User: What surface does this minibinder cover on its target, a nucleotidyltransferase domain-containing protein from Thermodesulfobacteriaceae?

Target: MAGLSRRTAPEGPGGGPRYLRALGLRNYQAILFGSFARGDFGETSDVDLLIISEELPRDLRERMEVLSRARLVAPRVEPVGWRPEEWEARKERGDPFIKILEEEGIPLS

Starting binder: NEFKEAYKLAKELLDLVNSNEVADEEDRLEISSLYDYARYLAQKAKPKSKKDRKIAKALVEKIKKAAKKFIEKLENQ

Predicted starting complex, target first:
């Protein structure tokens, strides 16, 4: 059984747990998506991680700064950060990204 | 590829929106939605089918429409 890494389920690969610790939020949901969630990742794949939290700034510039700072310890993580009301608003609008997350997303928290 | 084109346009629009205080919550939600989806598609795979190319074209058109709307808002501030 040589070949793909013997990495375990999503909580290990690419530094997702390390990213979340560095992010430092007290209350959040984290959802793995993309190639790691589907199991078709390679050595160079980014870890796509959705973070949902009331603690994320409403201002998008500030939010991107907060999310980017935690990448310093886990640079292969590609975060997407939403506040909880944004999840609901997107779902009500039929945002196709919501359907993808509901179909392939893997909760990490 | 066409998904990467859509992503590039969405990123430019997001940067524009983030730089301007005239943006309201609806503007930010619309544009961040387009950006997140375009980014996802661009990282997932190249468009290979006619269906994929239709998706990419539709996304580019939505981004251009959102950009036109926001630029008009900037011009009227």
């Amino acid at each position: 059984m040589a070949g793909l890494s013997r990495r375990t389920a999503p909580e290990g690969p690419g530094g997702g747990p390390r990213y979340l610790r560095a992010l430092g939020l007290r209350n959040y949901q984290a959802i793995l998506f993309g190639s790691f969630a589907r199991g078709d990742f390679g050595e160079t794949s980014d870890v796509d991680l959705l973070i949902i939290s009331e603690e994320l700034p409403r201002d998008l510039r500030e939010r991107m700064e907060v999310l980017s700072r935690a990448r310093l310890v886990a640079p292969r993580v590609e975060p997407v950060g939403w506040r909880p009301e944004e999840w609901e608003a997107r779902k009500e609008r039929g945002d196709p990204f919501i359907k993808i997350l509901e179909e392939e997303g893997i909760p990490l928290s | 590829n066409e998904f990467k084109e859509a992503y590039k346009l969405a990123k430019e629009l997001l940067d524009l929106v983030n730089s301007n205080e005239v943006a309201d919550e609806e503007d930010r939600l619309e544009i961040s939605s387009l950006y997140d989806y375009a980014r996802y598609l661009a990282q997932k795979a190249k468009p290979k089918s006619k269906k994929d190319r239709k998706i990419a074209k539709a996304l580019v058109e939505k981004i251009k429409k959102a950009a036109k709307k926001f630029i008009e808002k900037l011009e009227n501030q």

Advisor: Mainly through its second helix, it covers a hydrophobic patch formed by the target's Phe33, Pro96, Phe97 and Ile100, a charged area around Arg90 and Arg93, and a helix bearing Leu60 and Arg61. All structures and outcomes here are computed rather than measured, with binding changes reflecting how a structure prediction model rates each variant's interface.

User: The first trial puts aspartate in place of the binder's Glu26, which forms a salt bridge with target Arg93. What happens?

Advisor: Predicted stability is about the same. The shorter acid keeps the bridge, which probably explains it, and binder Gln43 gains contact with target Glu78. The starting sequence remains the working design.

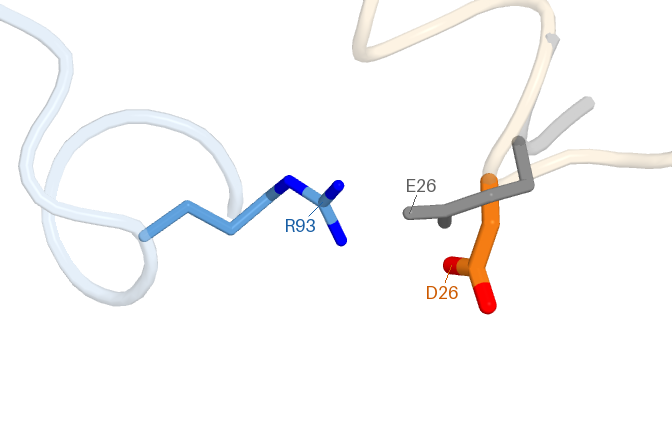
Aspartate (orange) in place of Glu26 (gray), with target Arg93 (blue). Throughout, dashed lines are the polar contacts of just the one model drawn; the description keeps to bonds found in a majority of the models.

User: And tryptophan in place of Lys44, which grazes target Arg38?

Advisor: That is predicted to destabilize the complex greatly. No reliable binding pose emerges, perhaps because the double ring is too large here.

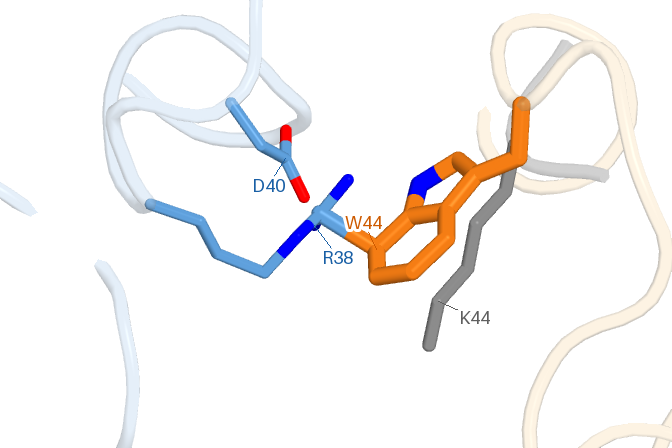
Tryptophan in place of Lys44, with target Arg38 and Asp40.

User: What about threonine in place of Ser32, which hydrogen-bonds to target Arg90?

Advisor: This substitution is predicted to stabilize the complex, and it enters the working design. Threonine keeps the bond and also rests against target Leu60, so its extra methyl group probably supplies useful hydrophobic contact. Hydrogen bonds to target Arg61 and Asp95 are lost elsewhere.

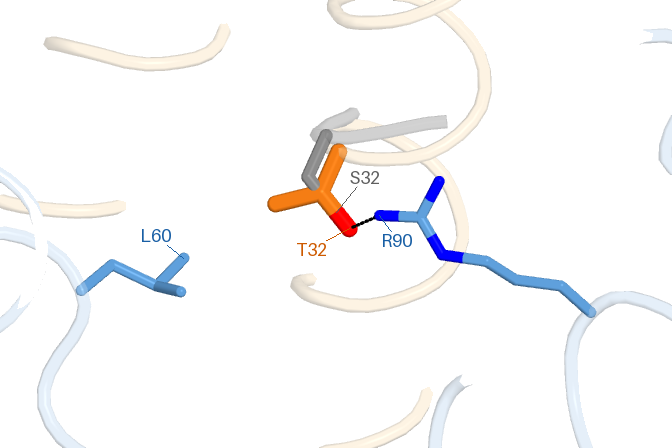
Threonine in place of Ser32, with target Leu60 and Arg90.

User: Phenylalanine in place of Leu14, which lightly touches target Leu60 and Met64?

Advisor: A large destabilization is predicted, and the binder cannot be placed with confidence. The rigid ring may fit poorly where the first helix meets the target.

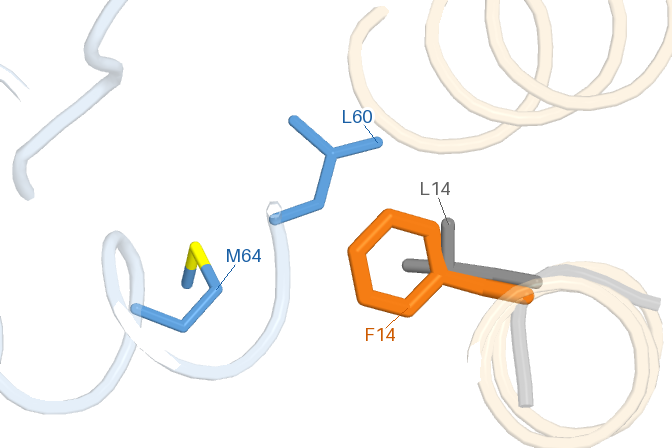
Phenylalanine in place of Leu14, with target Leu60 and Met64.

User: How does tyrosine fare in place of Arg28, which lies against target Leu60?

Advisor: It is predicted to destabilize the complex severely. Tyrosine still meets that leucine, but binder Thr32 no longer does. That loss may outweigh a regained hydrogen bond from binder Ser33 to target Asp95.

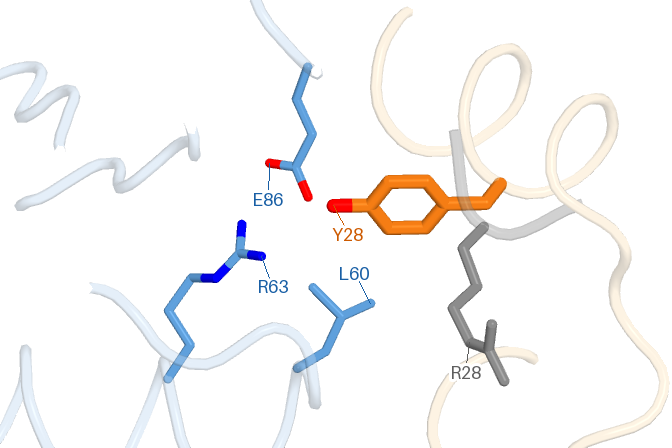
Tyrosine in place of Arg28, with target Leu60, Arg63 and Glu86.

User: One trial combines aspartate in place of Ser33, tryptophan in place of Asp36, methionine in place of Tyr37 and tyrosine in place of Lys44. What do the originals touch, and what follows?

Advisor: Asp36 bonds to target Trp82 and Arg90, and Tyr37 covers target Pro96, Phe97 and Ile100. Ser33 skims target Arg90 and Asp95, while Lys44 sits near target Arg38. The combination is predicted to destabilize the complex greatly, leaving no dependable pose. Losing the bonds of Asp36 is a plausible cause, but the effects cannot be separated.

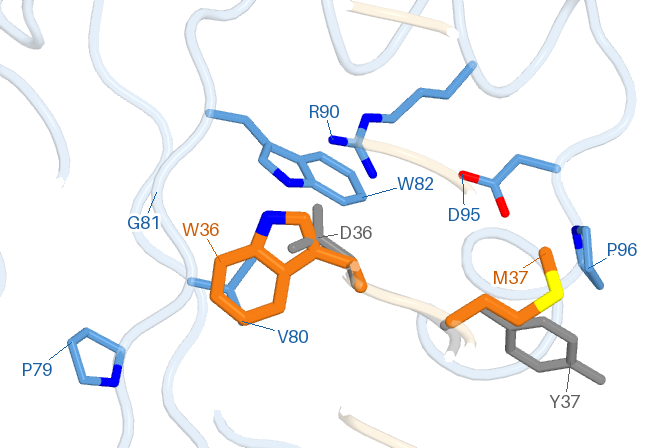
Tryptophan in place of Asp36 and methionine in place of Tyr37, overlaid on the earlier pose, with target Trp82, Arg90 and Pro96.

User: What about just glutamine in place of Tyr37, over that same patch?

Advisor: The prediction is a sharp destabilization, with no settled arrangement. A polar amide probably cannot replace an aromatic ring against the target's Pro96, Phe97 and Ile100.

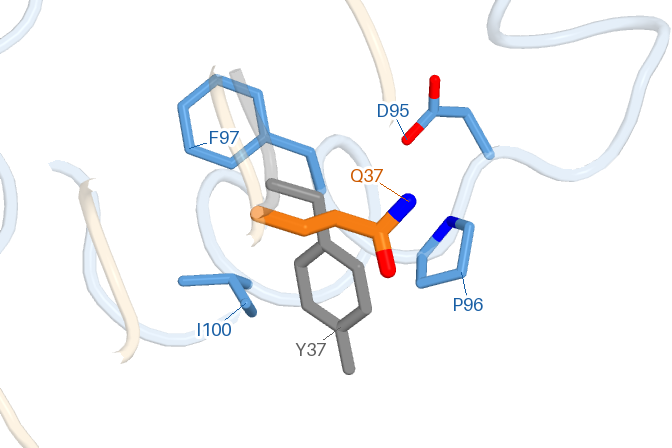
Glutamine in place of Tyr37, with target Pro96, Phe97 and Ile100.

User: Isoleucine in place of Glu30, which only just reaches target Arg93?

Advisor: It is predicted to destabilize the complex heavily, and the pose becomes uncertain. So faint a contact hardly explains this, though attraction between the charges may matter.

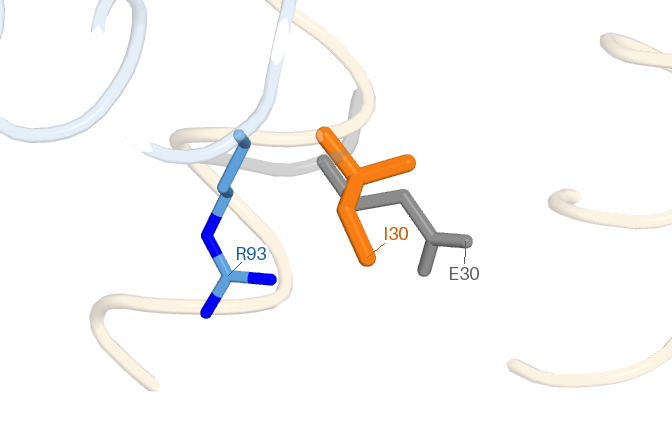
Isoleucine in place of Glu30, with target Arg93.

User: And glutamine in place of Glu30, beside the same arginine?

Advisor: Again the modelled complex is greatly destabilized and lacks a reliable pose. Glutamine keeps glutamate's shape without its charge, which suggests that the charge is what counts.

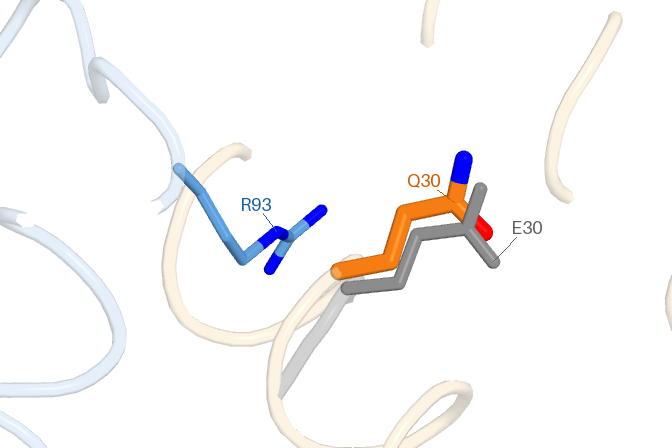
Glutamine in place of Glu30, with target Arg93.

User: Next come aspartate in place of Glu25, glycine in place of Tyr37, glutamate in place of Arg39 and lysine in place of Gln43. How do they do together?

Advisor: Beforehand, Glu25 brushes target Arg58, Tyr37 covers the hydrophobic patch, Arg39 hydrogen-bonds to the backbone of target Pro79, and Gln43 grazes target Asp48 and Glu78. The set is predicted to destabilize the complex severely, with no convincing placement. Removing the Tyr37 ring could suffice, though the other substitutions may contribute.

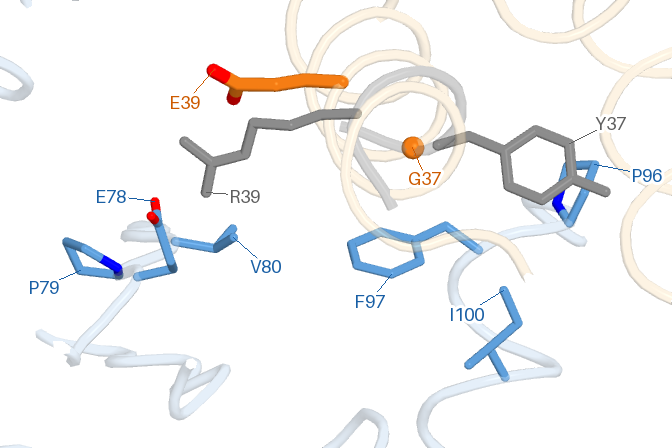
Glycine in place of Tyr37 and glutamate in place of Arg39, with target Glu78, Pro79 and Phe97.

User: What of aspartate in place of Glu26, alanine in place of Leu29, aspartate in place of Ser33 and asparagine in place of Gln43?

Advisor: Glu26 pairs with target Arg93, Leu29 lies against target Ala89 and Arg93, and the other two make marginal contacts. A large loss of stability is predicted, and the pose is unresolved. Trimming Leu29 may remove useful packing, but this trial does not isolate it.

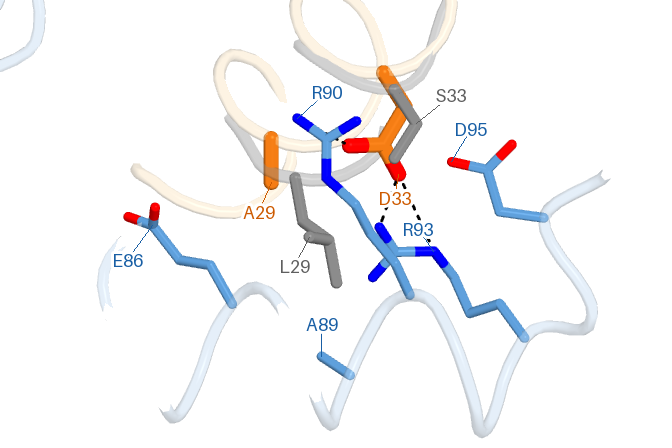
Aspartate in place of Ser33 and alanine in place of Leu29, with target Ala89, Arg93 and Asp95.

User: And lysine in place of Asn18, arginine in place of Glu26, alanine in place of Leu29 and lysine in place of Ser33?

Advisor: Asn18 touches target Leu60 and Arg61, while the others face the area around target Arg90 and Arg93. This group is predicted to destabilize the complex greatly. No trustworthy pose remains, possibly because the added positive charges repel those arginines.

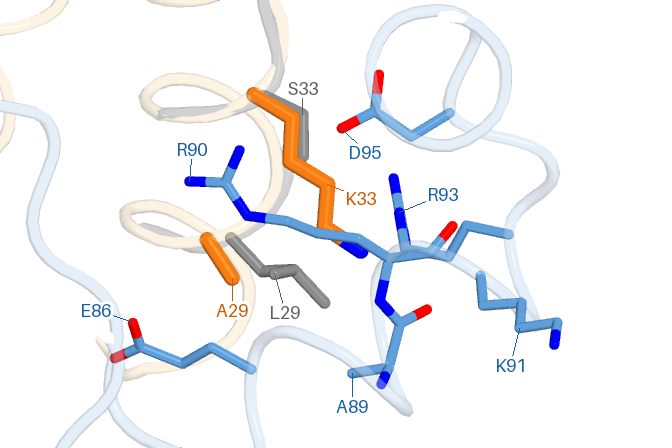
Alanine in place of Leu29 and lysine in place of Ser33, overlaid on the earlier pose, with target Arg90, Arg93 and Asp95.

User: How about serine in place of Leu29, asparagine in place of Ser33, and isoleucine in place of both Arg39 and Tyr40?

Advisor: Tyr40 nestles against target Phe33, Phe97 and Ile100 and hydrogen-bonds to target Arg38 and Glu104; the others sit as before. The computed complex is far less stable, with no clear pose. Isoleucine lacks tyrosine's ring and hydroxyl, which is one possible cause among several.

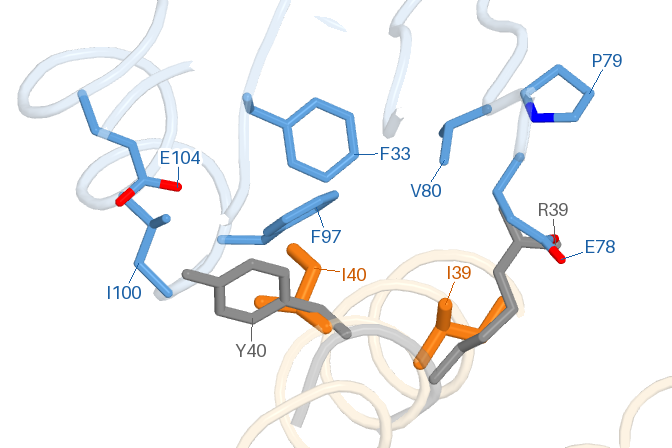
Isoleucine in place of Tyr40 and Arg39, overlaid on the earlier pose, with target Phe33, Glu78, Phe97 and Glu104.

User: Aspartate in place of Asn18, which rests on target Leu60 and Arg61?

Advisor: It is predicted to destabilize the complex strongly. A salt bridge to that arginine forms, but binder Arg28 loses contact with target Leu60. A charge may be costly beside this hydrophobic surface.

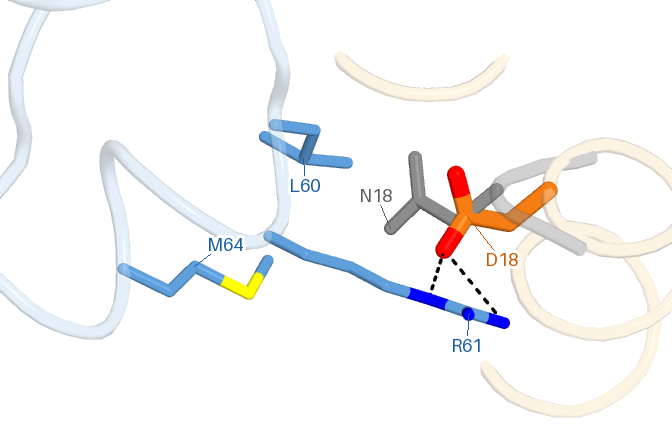
Aspartate in place of Asn18, with target Leu60, Arg61 and Met64.

User: Glutamate in place of Lys54, a third-helix residue without consistent target contact?

Advisor: Predicted stability hardly moves, so it is not kept. Glutamate also stays clear of the target, which likely makes the charge reversal unimportant.

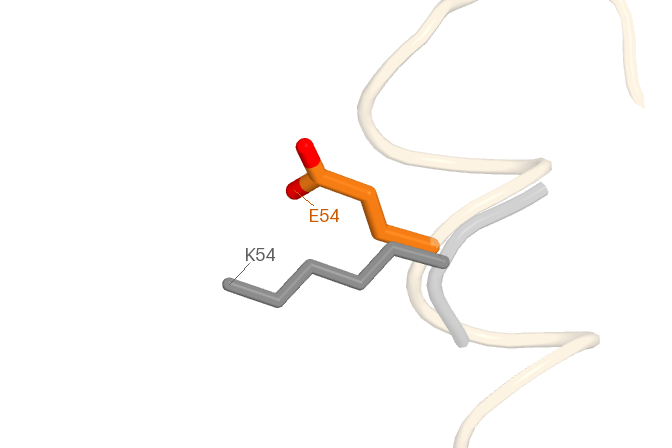
Glutamate in place of Lys54, with no target residue close enough to show.

User: What does leucine do in place of Asn18, next to target Leu60 and Arg61?

Advisor: It is predicted to stabilize the complex and joins Thr32 in the working design. Leucine fits against target Leu60 and Met64, with a backbone hydrogen bond to target Arg61, while binder Tyr40 gains packing against target Glu104. Given the aspartate result, this spot seems to prefer a nonpolar side chain.

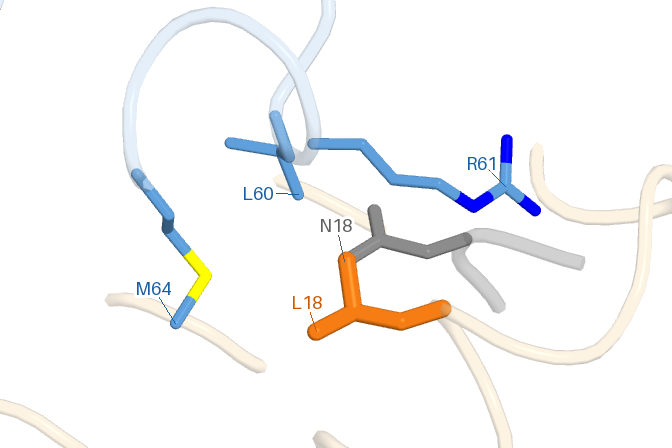
Leucine in place of Asn18, with target Leu60, Arg61 and Met64.

User: Another trial has aspartate in place of Glu26, lysine in place of Gln43, isoleucine in place of Val60 and serine in place of Ala67. What results?

Advisor: Glu26 bridges to target Arg93, Gln43 skims target Asp48, and the binder's Val60 and Ala67 make no lasting target contact. Together the substitutions are predicted to stabilize the complex, and all are carried forward. Lys43 forms salt bridges with target Asp46 and Asp48, while Asp26 loses its bridge and the other two stay off the interface. The new charge pairing may explain the gain, though lysine is never tested alone and also appears in an earlier, destabilizing set.

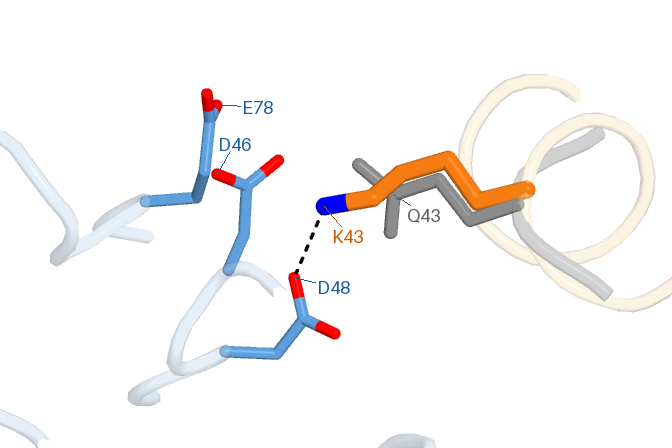
Lysine in place of Gln43, with target Asp46, Asp48 and Glu78.

User: Phenylalanine in place of Lys44, which lies against the similarly charged target Arg38?

Advisor: The complex is predicted to be about as stable, so lysine stays. The ring contacts target Gly34, Ser35, Arg38 and Asp48, apparently fitting where tryptophan does not. The contacts do not explain why this brings no gain.

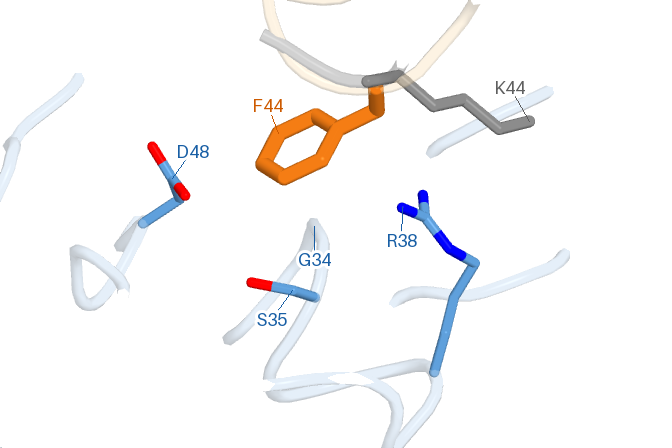
Phenylalanine in place of Lys44, with target Gly34, Ser35, Arg38 and Asp48.

User: Glycine in place of Ala45, a loop residue with no regular target contact?

Advisor: Computed stability is essentially unchanged, and alanine stays. Glycine does not engage the target either, which is probably why.

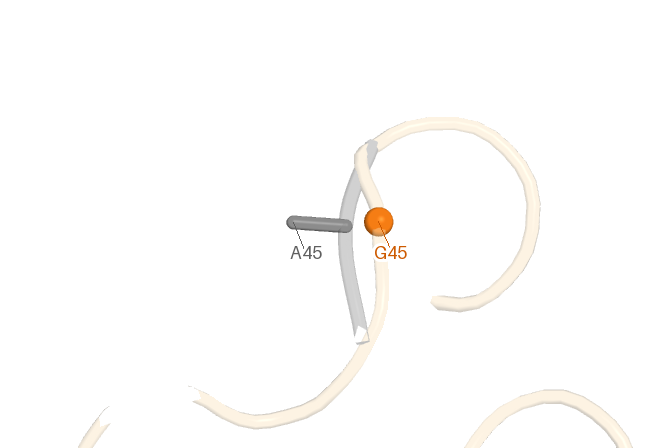
Glycine in place of Ala45, with no target residue near enough to draw.

User: Which design is best overall, and what does this target want from a binder?

Advisor: The best is the current working design: NEFKEAYKLAKELLDLVLSNEVADEDDRLEITSLYDYARYLAKKAKPKSKKDRKIAKALIEKIKKASKKFIEKLENQ

It carries Leu18, Asp26, Thr32, Lys43, Ile60 and Ser67. Its interface is confidently modelled, and the complex is predicted to be far more stable than the starting one.

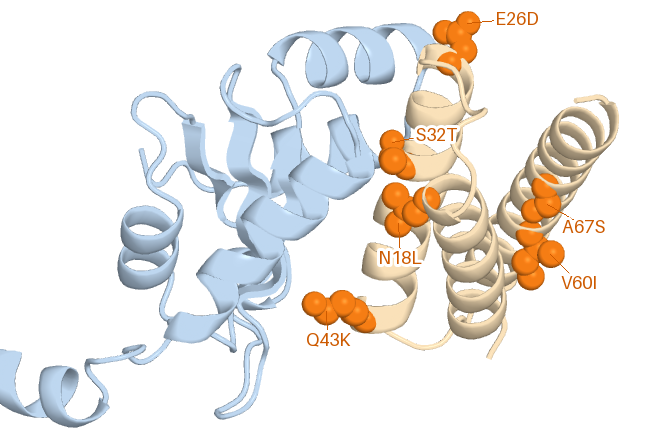
The final complex, with the target pale blue, the binder pale orange and side chains that differ from the start as orange spheres.

The predictions favor tyrosines at binder positions 37 and 40 over the hydrophobic patch around target Phe97, and aspartate at 36 bonding to target Trp82 and Arg90. Around target Leu60, they favor leucine at binder positions 14 and 18, arginine at 28 and threonine at 32. Binder Leu29 supplies packing and Glu30 a negative charge near target Arg93, while binder Arg39 and Lys43 pair with the target's acidic Glu78, Asp46 and Asp48. Support for positions 29, 36, 39, 40 and 43 comes only from contacts and combined substitutions.

On the binder, the predictions argue against losing the ring at 37, neutralizing 30, or introducing aspartate at 18, phenylalanine at 14, tyrosine at 28 or tryptophan at 44.